Designing a nanobody against an Rrf2 family regulator

The target is an Rrf2 family transcriptional regulator from Chloroflexota.

Target sequence: MGLSRRADYGVRAMVEIASLPPDTRAVIPEIAARQGIPRVFLAKIIPKLAKAGLLRTSRGVSGGVALGQPAEEINLRQIIEAVDGPLALNHCSVRPENCPLHSCCPVLEVWCKAQEDLNRRLESTRLSDLVRRNRELQGAEKP

Starting nanobody, numbered sequentially along the chain: EVQLVESGGGLVQAGGSLRLSCVASGITFDGYATAWYRQPPGNERDWVATIMDDETDYADSVKGRFTVSRDNAKNTLYLQMNSLEPEDTATYYCWDNRRRIWGQGTLVTVSS

Modelled complex:
């Protein structure tokens, strides 16, 4: 359980790309340099985000990445699930009806409710909110 | 209190070598990336090298000459700089990606 480094870096990449001026494209080497992560690691994450429609990628001399949807329409759950799949508290909490112990596990109801709360929190967190909050925090830090 | 402290900078002749160190205190290096950046006089801060676990990456201008490494037991990031050129003159900064913390920097001057 817990957020993987891959998903964490995916969220950070989305925030950076969303912070660019409209119609601006980012290139993977520049994102990797600003984030201080290896290019090959970032290159494994970007296609997953693009496949989920959260980024658009292009080829050619002006190749790069841009948001695939407005930042206010992208939520944190979408980003995490694009990179790692559903963030589950335990095996049964994602699809309780598929759990062989569904009818006889007294704690399963607790895990299902906690899973719903987690999903709701992730869904209510918009990429635009993260961009705004990141600017506030950077304004309070030295470069 | 979390700090990154660089050392090992100084004056060196072109073609020479230096080894920079960055010691972390208040945290331990984990599986997240740590990196070296440099700021040449009068210019913006540029990325130099990154290490995450065993994976490394380098700016084209230093590839083959610089080697980044990390010793988790000593909580220290290193930059081995060989075949130094005058354009490598800069203040070198250590950066911890997870916590977004910079060191104070160490000056490297390469004389021709």
């Amino acid at each position: 359980m817990g957020l993987s480094r891959r998903a964490d870096y995916g969220v950070r990449a989305m925030v950076e790309i969303a912070s660019l001026p409209p119609d601006t494209r980012a290139v993977i080497p520049e994102i990797a340099a600003r984030q201080g992560i290896p290019r090959v690691f970032l290159a494994k994450i970007i296609p997953k985000l693009a496949k989920a429609g959260l980024l658009r990628t292009s080829r050619g001399v002006s190749g790069g990445v841009a948001l695939g949807q407005p930042a206010e329409e992208i939520n944190l759950r979408q980003i995490i699930e694009a990179v790692d799949g559903p963030l589950a508290l335990n095996h049964c909490s994602v699809r309780p009806e598929n759990c062989p112990l569904h009818s006889c596990c007294p704690v399963l109801e607790v895990w299902c409710k906690a899973q719903e709360d987690l999903n709701r929190r992730l869904e209510s967190t918009r990429l635009s909110d993260l961009v705004r909050r990141n600017r506030e925090l950077q304004g309070a830090e030295k470069p | 209190e979390v700090q990154l402290v660089e050392s090992g900078g100084g004056l060196v002749q072109a073609g020479g070598s230096l080894r920079l160190s960055c010691v972390a205190s208040g945290i331990t290096f984990d599986g997240y990336a740590t990196a070296w950046y440099r700021q040449p006089p009068g210019n913006e801060r540029d990325w130099v090298a990154t290490i995450m676990d065993d994976e490394t990456d380098y700016a084209d201008s230093v590839k083959g000459r610089f080697t980044v490494s990390r010793d988790n037991a000593k909580n220290t990031l290193y930059l081995q700089m060989n075949s130094l050129e005058p354009e490598d003159t800069a203040t070198y900064y250590c950066w911890d990606n997870r916590r977004r913390i910079w060191g104070q920097g160490t000056l490297v001057t390469v004389s021709s």

Every structure here, and every gain or loss in binding, is a computational estimate rather than a measurement.

Is the pair T28I and R98Y affinity-enhancing, affinity-reducing or affinity-neutral?

Prediction: Affinity-reducing, so the starting nanobody remains the reference, the best design so far and the parent of the next candidate. Binder position 28 makes no steady contact as either threonine or isoleucine. Arg98, in the binder's CDR3 loop, hydrogen bonds through its backbone to target Arg12, which Tyr98 only grazes. Losing that bond may matter, though the two substitutions are not tested separately.

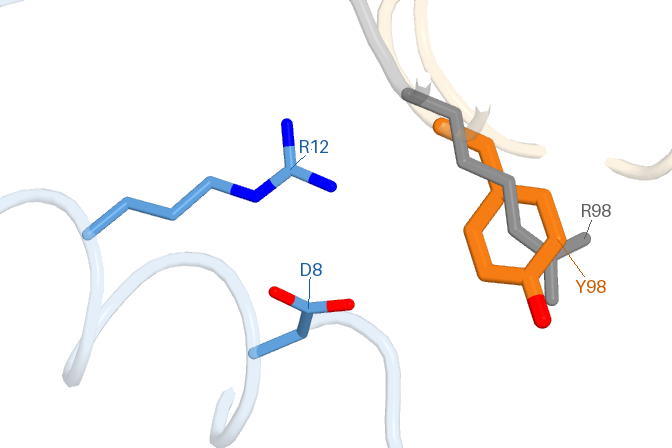
R98Y near target Asp8 and Arg12, with the old side chain in gray, the new one in orange and target residues in blue. In every panel, a dashed line is a polar contact in that particular model; the text goes by what most predictions agree on, which may be fewer bonds.

Is binding to the target diminished in the A33Y candidate?

Prediction: Yes, greatly diminished. The binder's Ala33, in CDR1, rests against target Ile37 and makes a backbone hydrogen bond to target Tyr9. With tyrosine here, the nanobody cannot be placed reliably on the target. A space that suits a methyl group probably has no room for an aromatic ring.

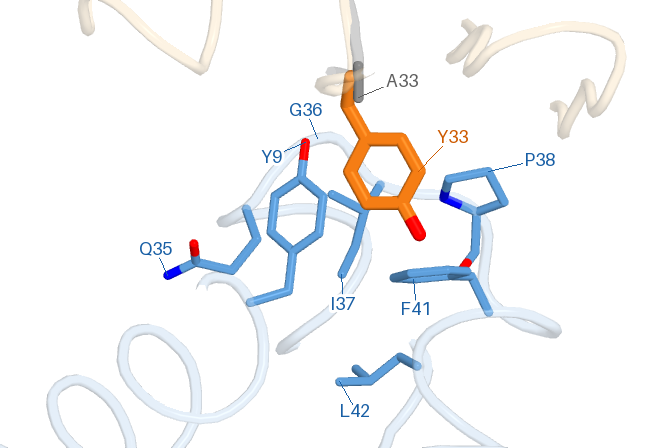
A33Y overlaid on the reference pose, with target residues including Tyr9, Ile37 and Phe41.

Do N97D and R98Y together give better affinity than the reference has?

Prediction: No, much poorer affinity. In the binder's CDR3, Asn97 hydrogen bonds to target Tyr9, Arg12 and the backbone of Gln35, while its neighbour Arg98 adds a backbone bond to target Arg12. Aspartate might seem a natural partner for that arginine, but its side chain cannot donate hydrogen bonds as an amide does. The candidate has no dependable pose in which to check that explanation.

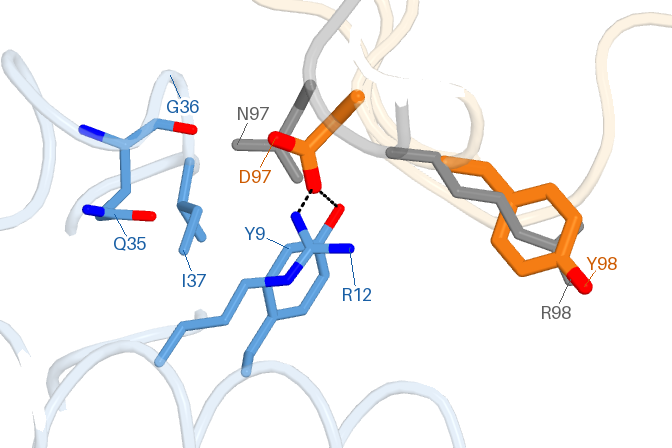
N97D and R98Y with target Tyr9, Arg12 and Gln35 through Ile37.

Does the M52W candidate hold on to the target more tightly?

Prediction: Seemingly not; its grip loosens sharply. Met52, in the binder's CDR2, nestles against target Tyr9, Pro38 and Phe41. Tryptophan is also hydrophobic, yet no convincing complex emerges. Flexible methionine can probably follow the shape of this patch where a broad, rigid ring system cannot.

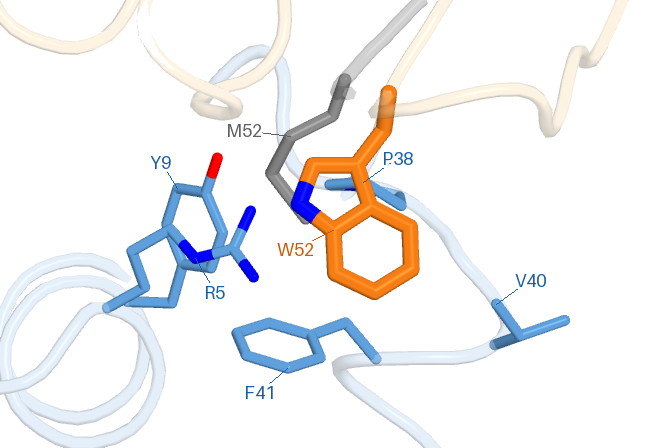
M52W among target Arg5, Tyr9, Pro38, Val40 and Phe41.

Does combining Y32V with D57L enhance affinity, reduce it or leave it unchanged?

Prediction: It reduces affinity severely. The binder's Tyr32, in CDR1, lies against target Arg5, Asp8 and Tyr9 and hydrogen bonds to Asp8. Its Asp57, in CDR2, touches target Pro38 and holds target Arg39 by a salt bridge and a hydrogen bond to the backbone. Valine and leucine side chains can supply none of these polar bonds, which may be why the binding mode becomes uncertain.

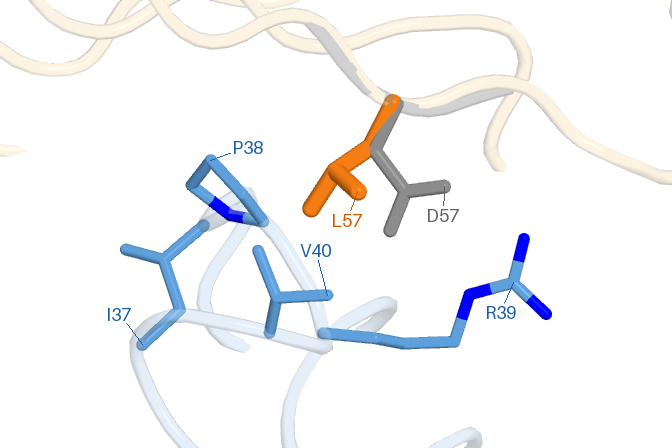
D57L overlaid on the reference pose, beside target Ile37, Pro38, Arg39 and Val40.

Is binding diminished by Y32N?

Prediction: Yes, diminished. The binder's Asn32 hydrogen bonds to target Arg5 but gives up the ring's packing and its bond to target Asp8. Elsewhere, binder Arg98 gains a salt bridge to that aspartate, while binder Thr50 and Asn97 lose hydrogen bonds to target Gly36 and Tyr9, respectively. The new polar contacts apparently do not repay what is lost.

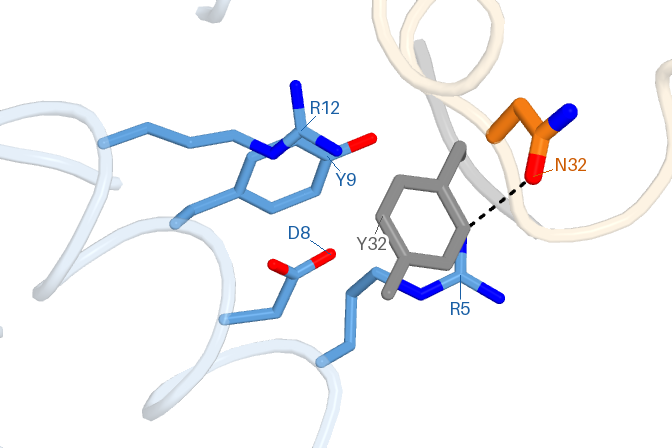
Y32N with target Arg5, Asp8, Tyr9 and Arg12.

Does R98W give this binder better affinity than the reference has?

Prediction: No, poorer affinity. Binder position 98 keeps its backbone hydrogen bond to target Arg12, and the large ring adds no steady contact. The contacts do not explain the decline.

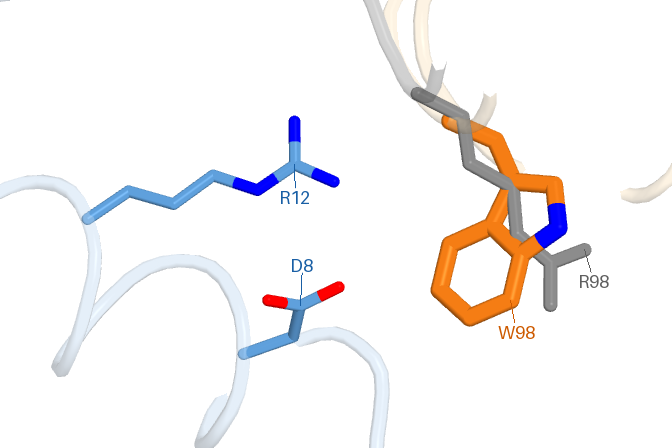
R98W beside target Asp8 and Arg12.

Does the Y32L candidate grip the target more tightly?

Prediction: Seemingly not; its grip is far looser. Leucine keeps binder position 32 hydrophobic, but it has neither a flat ring to lay against target Arg5, Asp8 and Tyr9 nor a hydroxyl for hydrogen bonding. No trustworthy pose is found, suggesting that hydrophobicity alone is not enough here.

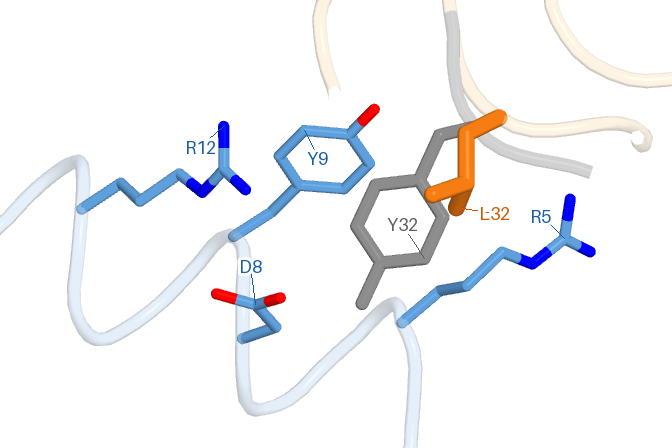
Y32L overlaid on the reference pose, with target Arg5, Asp8, Tyr9 and Arg12.

How should D53E be categorised: affinity-enhancing, affinity-reducing or affinity-neutral?

Prediction: Affinity-reducing. Asp53, in the binder's CDR2, forms a salt bridge with target Arg5, and so does its replacement. The contacts offer no explanation, although glutamate's longer, more flexible side chain may cost more to hold in place.

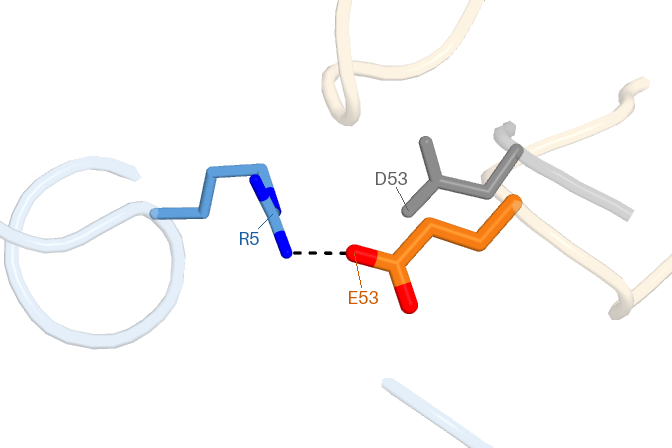
D53E next to target Arg5.

Is binding diminished in the candidate carrying G31Y and T50N?

Prediction: Yes, diminished. In the binder's CDR1, Tyr31 keeps glycine's backbone bond to target Arg5 and adds packing against it. In CDR2, Asn50 covers target Gly36, Ile37 and Pro38 as threonine does, but its hydrogen bond moves from the backbone of Gly36 to that of Ile37. Binder Arg98 also loses its bond to target Arg12. These changes may outweigh the added packing, but neither substitution can be singled out.

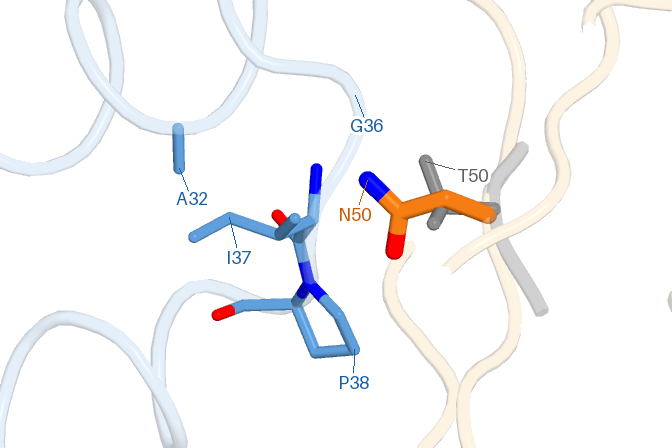
T50N with target Ala32, Gly36, Ile37 and Pro38.

Do D57S and N97D improve on the affinity of the reference?

Prediction: No, affinity is far poorer. Serine at binder position 57 cannot form the salt bridge to target Arg39, and aspartate at 97 again alters the residue that links target Tyr9, Arg12 and Gln35. Either could be responsible, and the modelled complex is too uncertain to show new contacts.

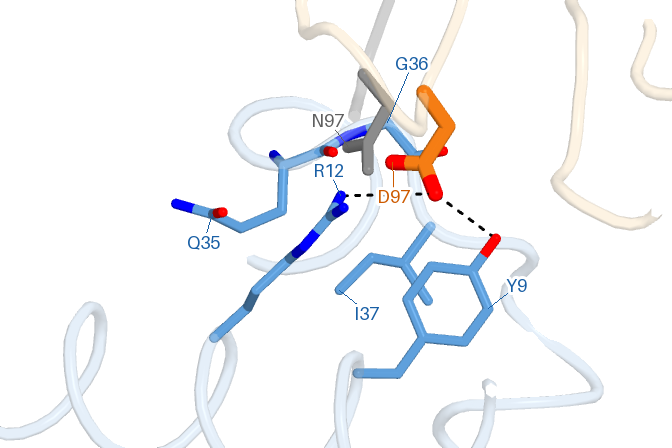
N97D with target Tyr9, Arg12 and Gln35 through Ile37.

Does the nanobody hold on more tightly with D57E and R100S?

Prediction: Seemingly not; its hold weakens greatly. On paper the pair is attractive: binder position 57 keeps its negative charge for target Arg39, and replacing Arg100 in CDR3 removes a positive charge close to target Arg12. Yet the candidate finds no reliable pose. Aspartate's exact reach may matter, or binder Arg100 may contribute more than its charge suggests.

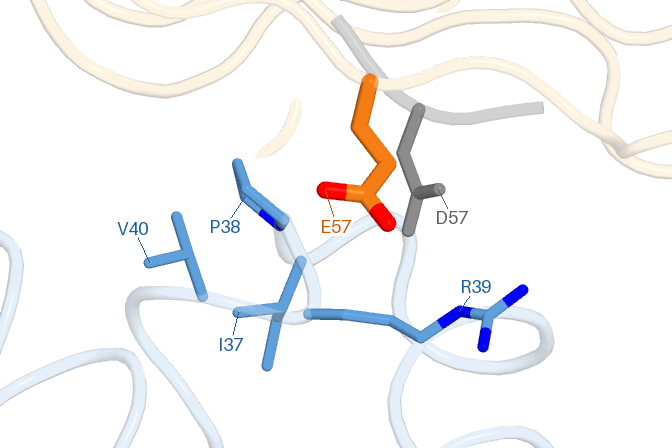
D57E beside target Ile37, Pro38, Arg39 and Val40.

Is the pair T50S and W95H affinity-enhancing, affinity-reducing or affinity-neutral?

Prediction: Affinity-enhancing. The binder's Ser50 keeps the hydrogen bond to the backbone of target Gly36 and still rests on target Ile37 and Pro38, though it no longer packs against the glycine. In CDR3, Trp95 only brushes target Gln35, and His95 has no steady contact. Smaller side chains may let this stretch of the target settle more comfortably, but the credit cannot be divided. Both substitutions carry forward into the new reference.

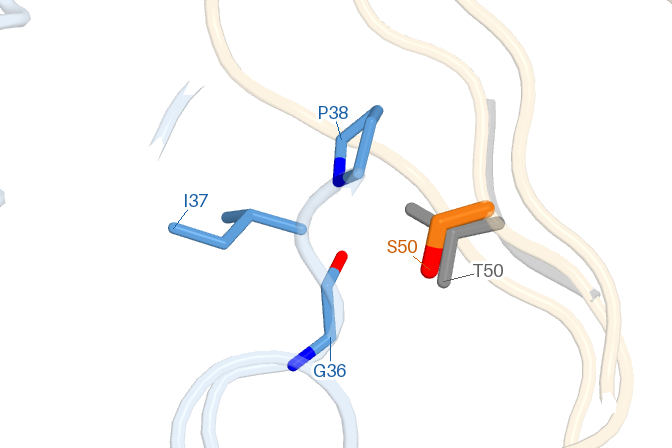
T50S against target Gly36, Ile37 and Pro38.

Is binding diminished when N97G is added?

Prediction: No; it is enhanced. Binder position 97 gives up its side-chain hydrogen bonds to target Tyr9, Arg12 and Gln35 and its packing against Tyr9, keeping only the backbone bond to Arg12. Those losses do not explain a gain. Perhaps glycine relieves crowding or lets the loop relax, and burying a polar amide can cost more than its hydrogen bonds return. The reference now carries T50S, W95H and N97G.

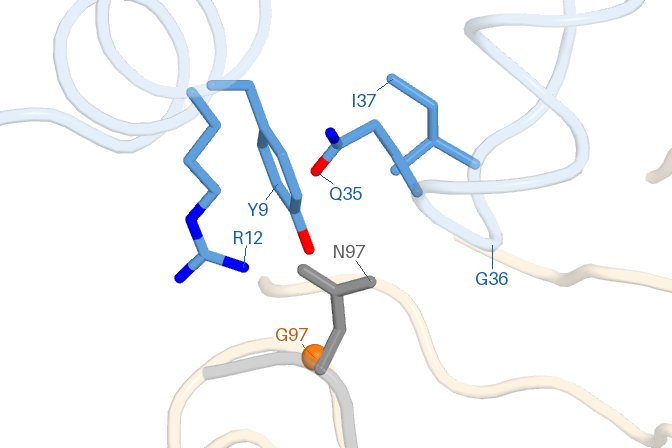
N97G with target Tyr9, Arg12 and Gln35 through Ile37.

Do A33Q and D53S give better affinity than this reference has?

Prediction: No, much poorer affinity. Glutamine puts a long polar side chain where binder Ala33 meets target Ile37, and serine removes the charge that pairs binder Asp53 with target Arg5. Crowding and a lost salt bridge are both plausible causes, but there is no credible pose to inspect.

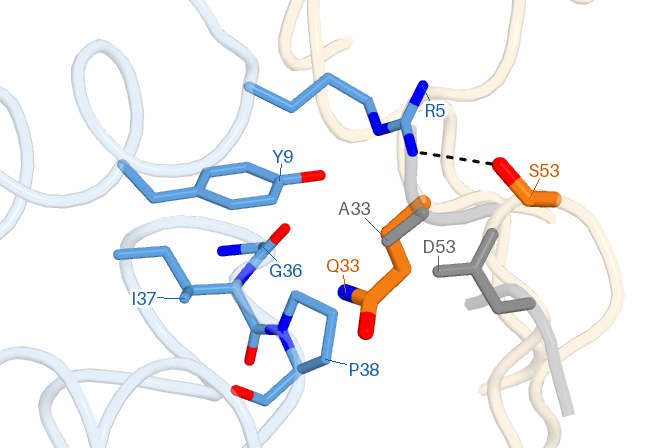
A33Q and D53S with target Arg5, Tyr9 and Gly36 through Pro38.

Does the candidate with S50T and G97N hold the target more tightly?

Prediction: Seemingly not; its grip loosens a great deal. The binder's Thr50 and Asn97 recover their original contacts, but packing is lost elsewhere: binder Ala35 leaves target Gly36, binder Met52 leaves target Arg5, and binder Arg100 leaves target Arg12. This suggests that the smaller pair lets other residues fit more closely. His95 is still in the binder, so it does not sustain the predicted gains alone.

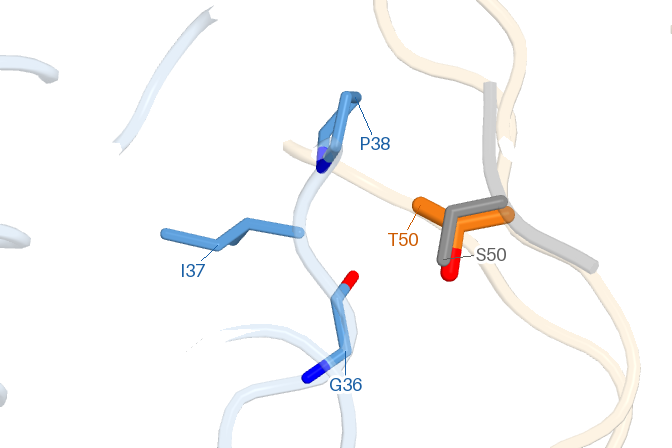
S50T against target Gly36, Ile37 and Pro38.

Does combining Y32H with D53W enhance affinity, reduce it or leave it unchanged?

Prediction: It reduces affinity sharply. Histidine keeps a ring at binder position 32, but a smaller one that may not reach target Asp8 as tyrosine does. Tryptophan at binder position 53 replaces the salt-bridge partner of target Arg5 with uncharged bulk. The candidate's placement is unresolved, so both explanations remain inferences.

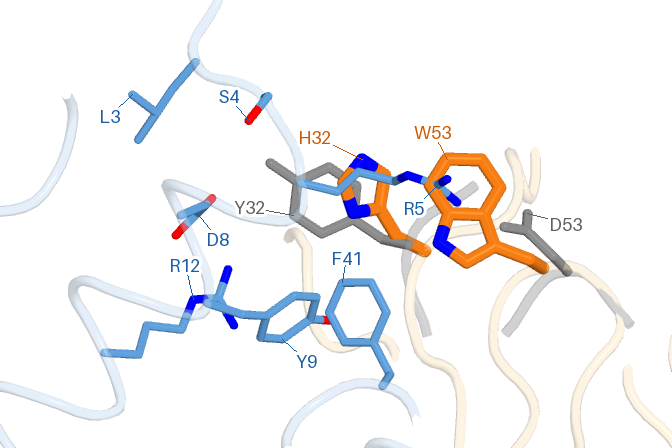
Y32H and D53W overlaid on the reference pose, with target residues including Arg5, Asp8 and Tyr9.

Is binding diminished in the candidate with A33P and R98G?

Prediction: Yes, diminished. The binder's Pro33 touches target Tyr9 and Ile37 but loses alanine's backbone hydrogen bond to Tyr9, consistent with proline having no backbone NH. Target Tyr9 gains a bond to the backbone of binder Gly97 but loses its packing with binder Met52. Binder position 98 only skims target Tyr9 and Arg12 before and after. The rearrangement around the tyrosine may be the cost, though a more flexible CDR3 could contribute.

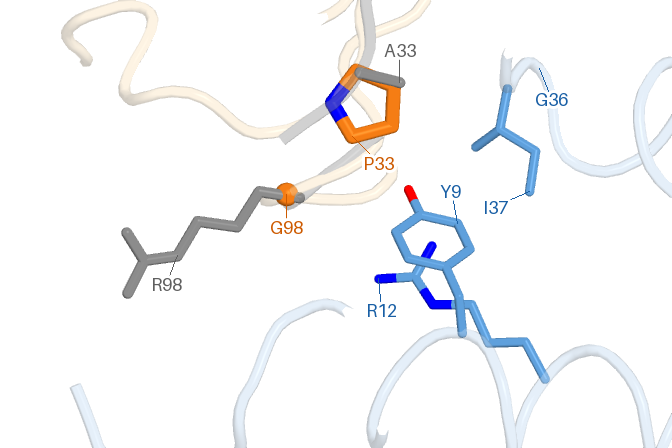
A33P and R98G with target Tyr9, Arg12, Gly36 and Ile37.

The best design overall carries T50S, W95H and N97G. It is predicted to bind better than the starting nanobody, with moderate confidence in its modelled interface.

Final sequence: EVQLVESGGGLVQAGGSLRLSCVASGITFDGYATAWYRQPPGNERDWVASIMDDETDYADSVKGRFTVSRDNAKNTLYLQMNSLEPEDTATYYCHDGRRRIWGQGTLVTVSS

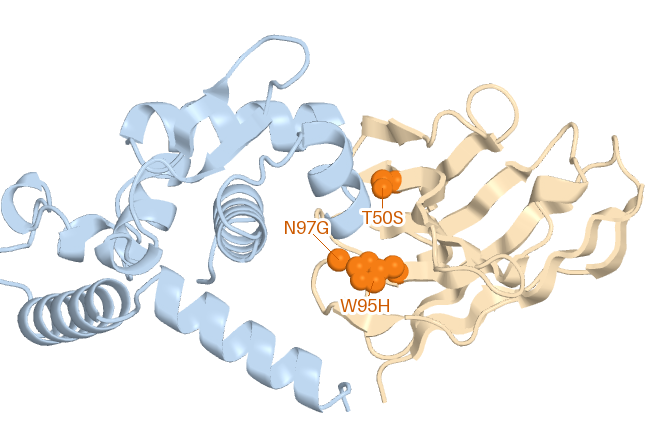
The whole final complex, with the target in pale blue, the binder in pale orange and the side chains that differ from the start as orange spheres.

So what does this target want from a binder? Around target Arg5, Asp8 and Tyr9, the predictions favor the ring and hydroxyl of binder Tyr32, a small Ala33 with its backbone free to hydrogen bond, and the short acidic side chain of Asp53. They favor a flexible, hydrophobic binder Met52 against target Tyr9, Pro38 and Phe41. Binder Asp57, paired with target Arg39, also looks worth keeping, although it is only ever changed alongside another position. The binder's framework residues Tyr37 and Trp47 make further contacts around target Ala33, but no candidate tests them.

The predictions also favor small residues at binder positions 50 and 97: a serine that bonds to the backbone of target Gly36, introduced together with binder His95, and a glycine whose backbone meets target Arg12. They disfavor bulky aromatics at binder positions 33, 52 and 98, replacing Tyr32, and lengthening Asp53. On this surface, a close fit appears to count for more than extra side-chain hydrogen bonds.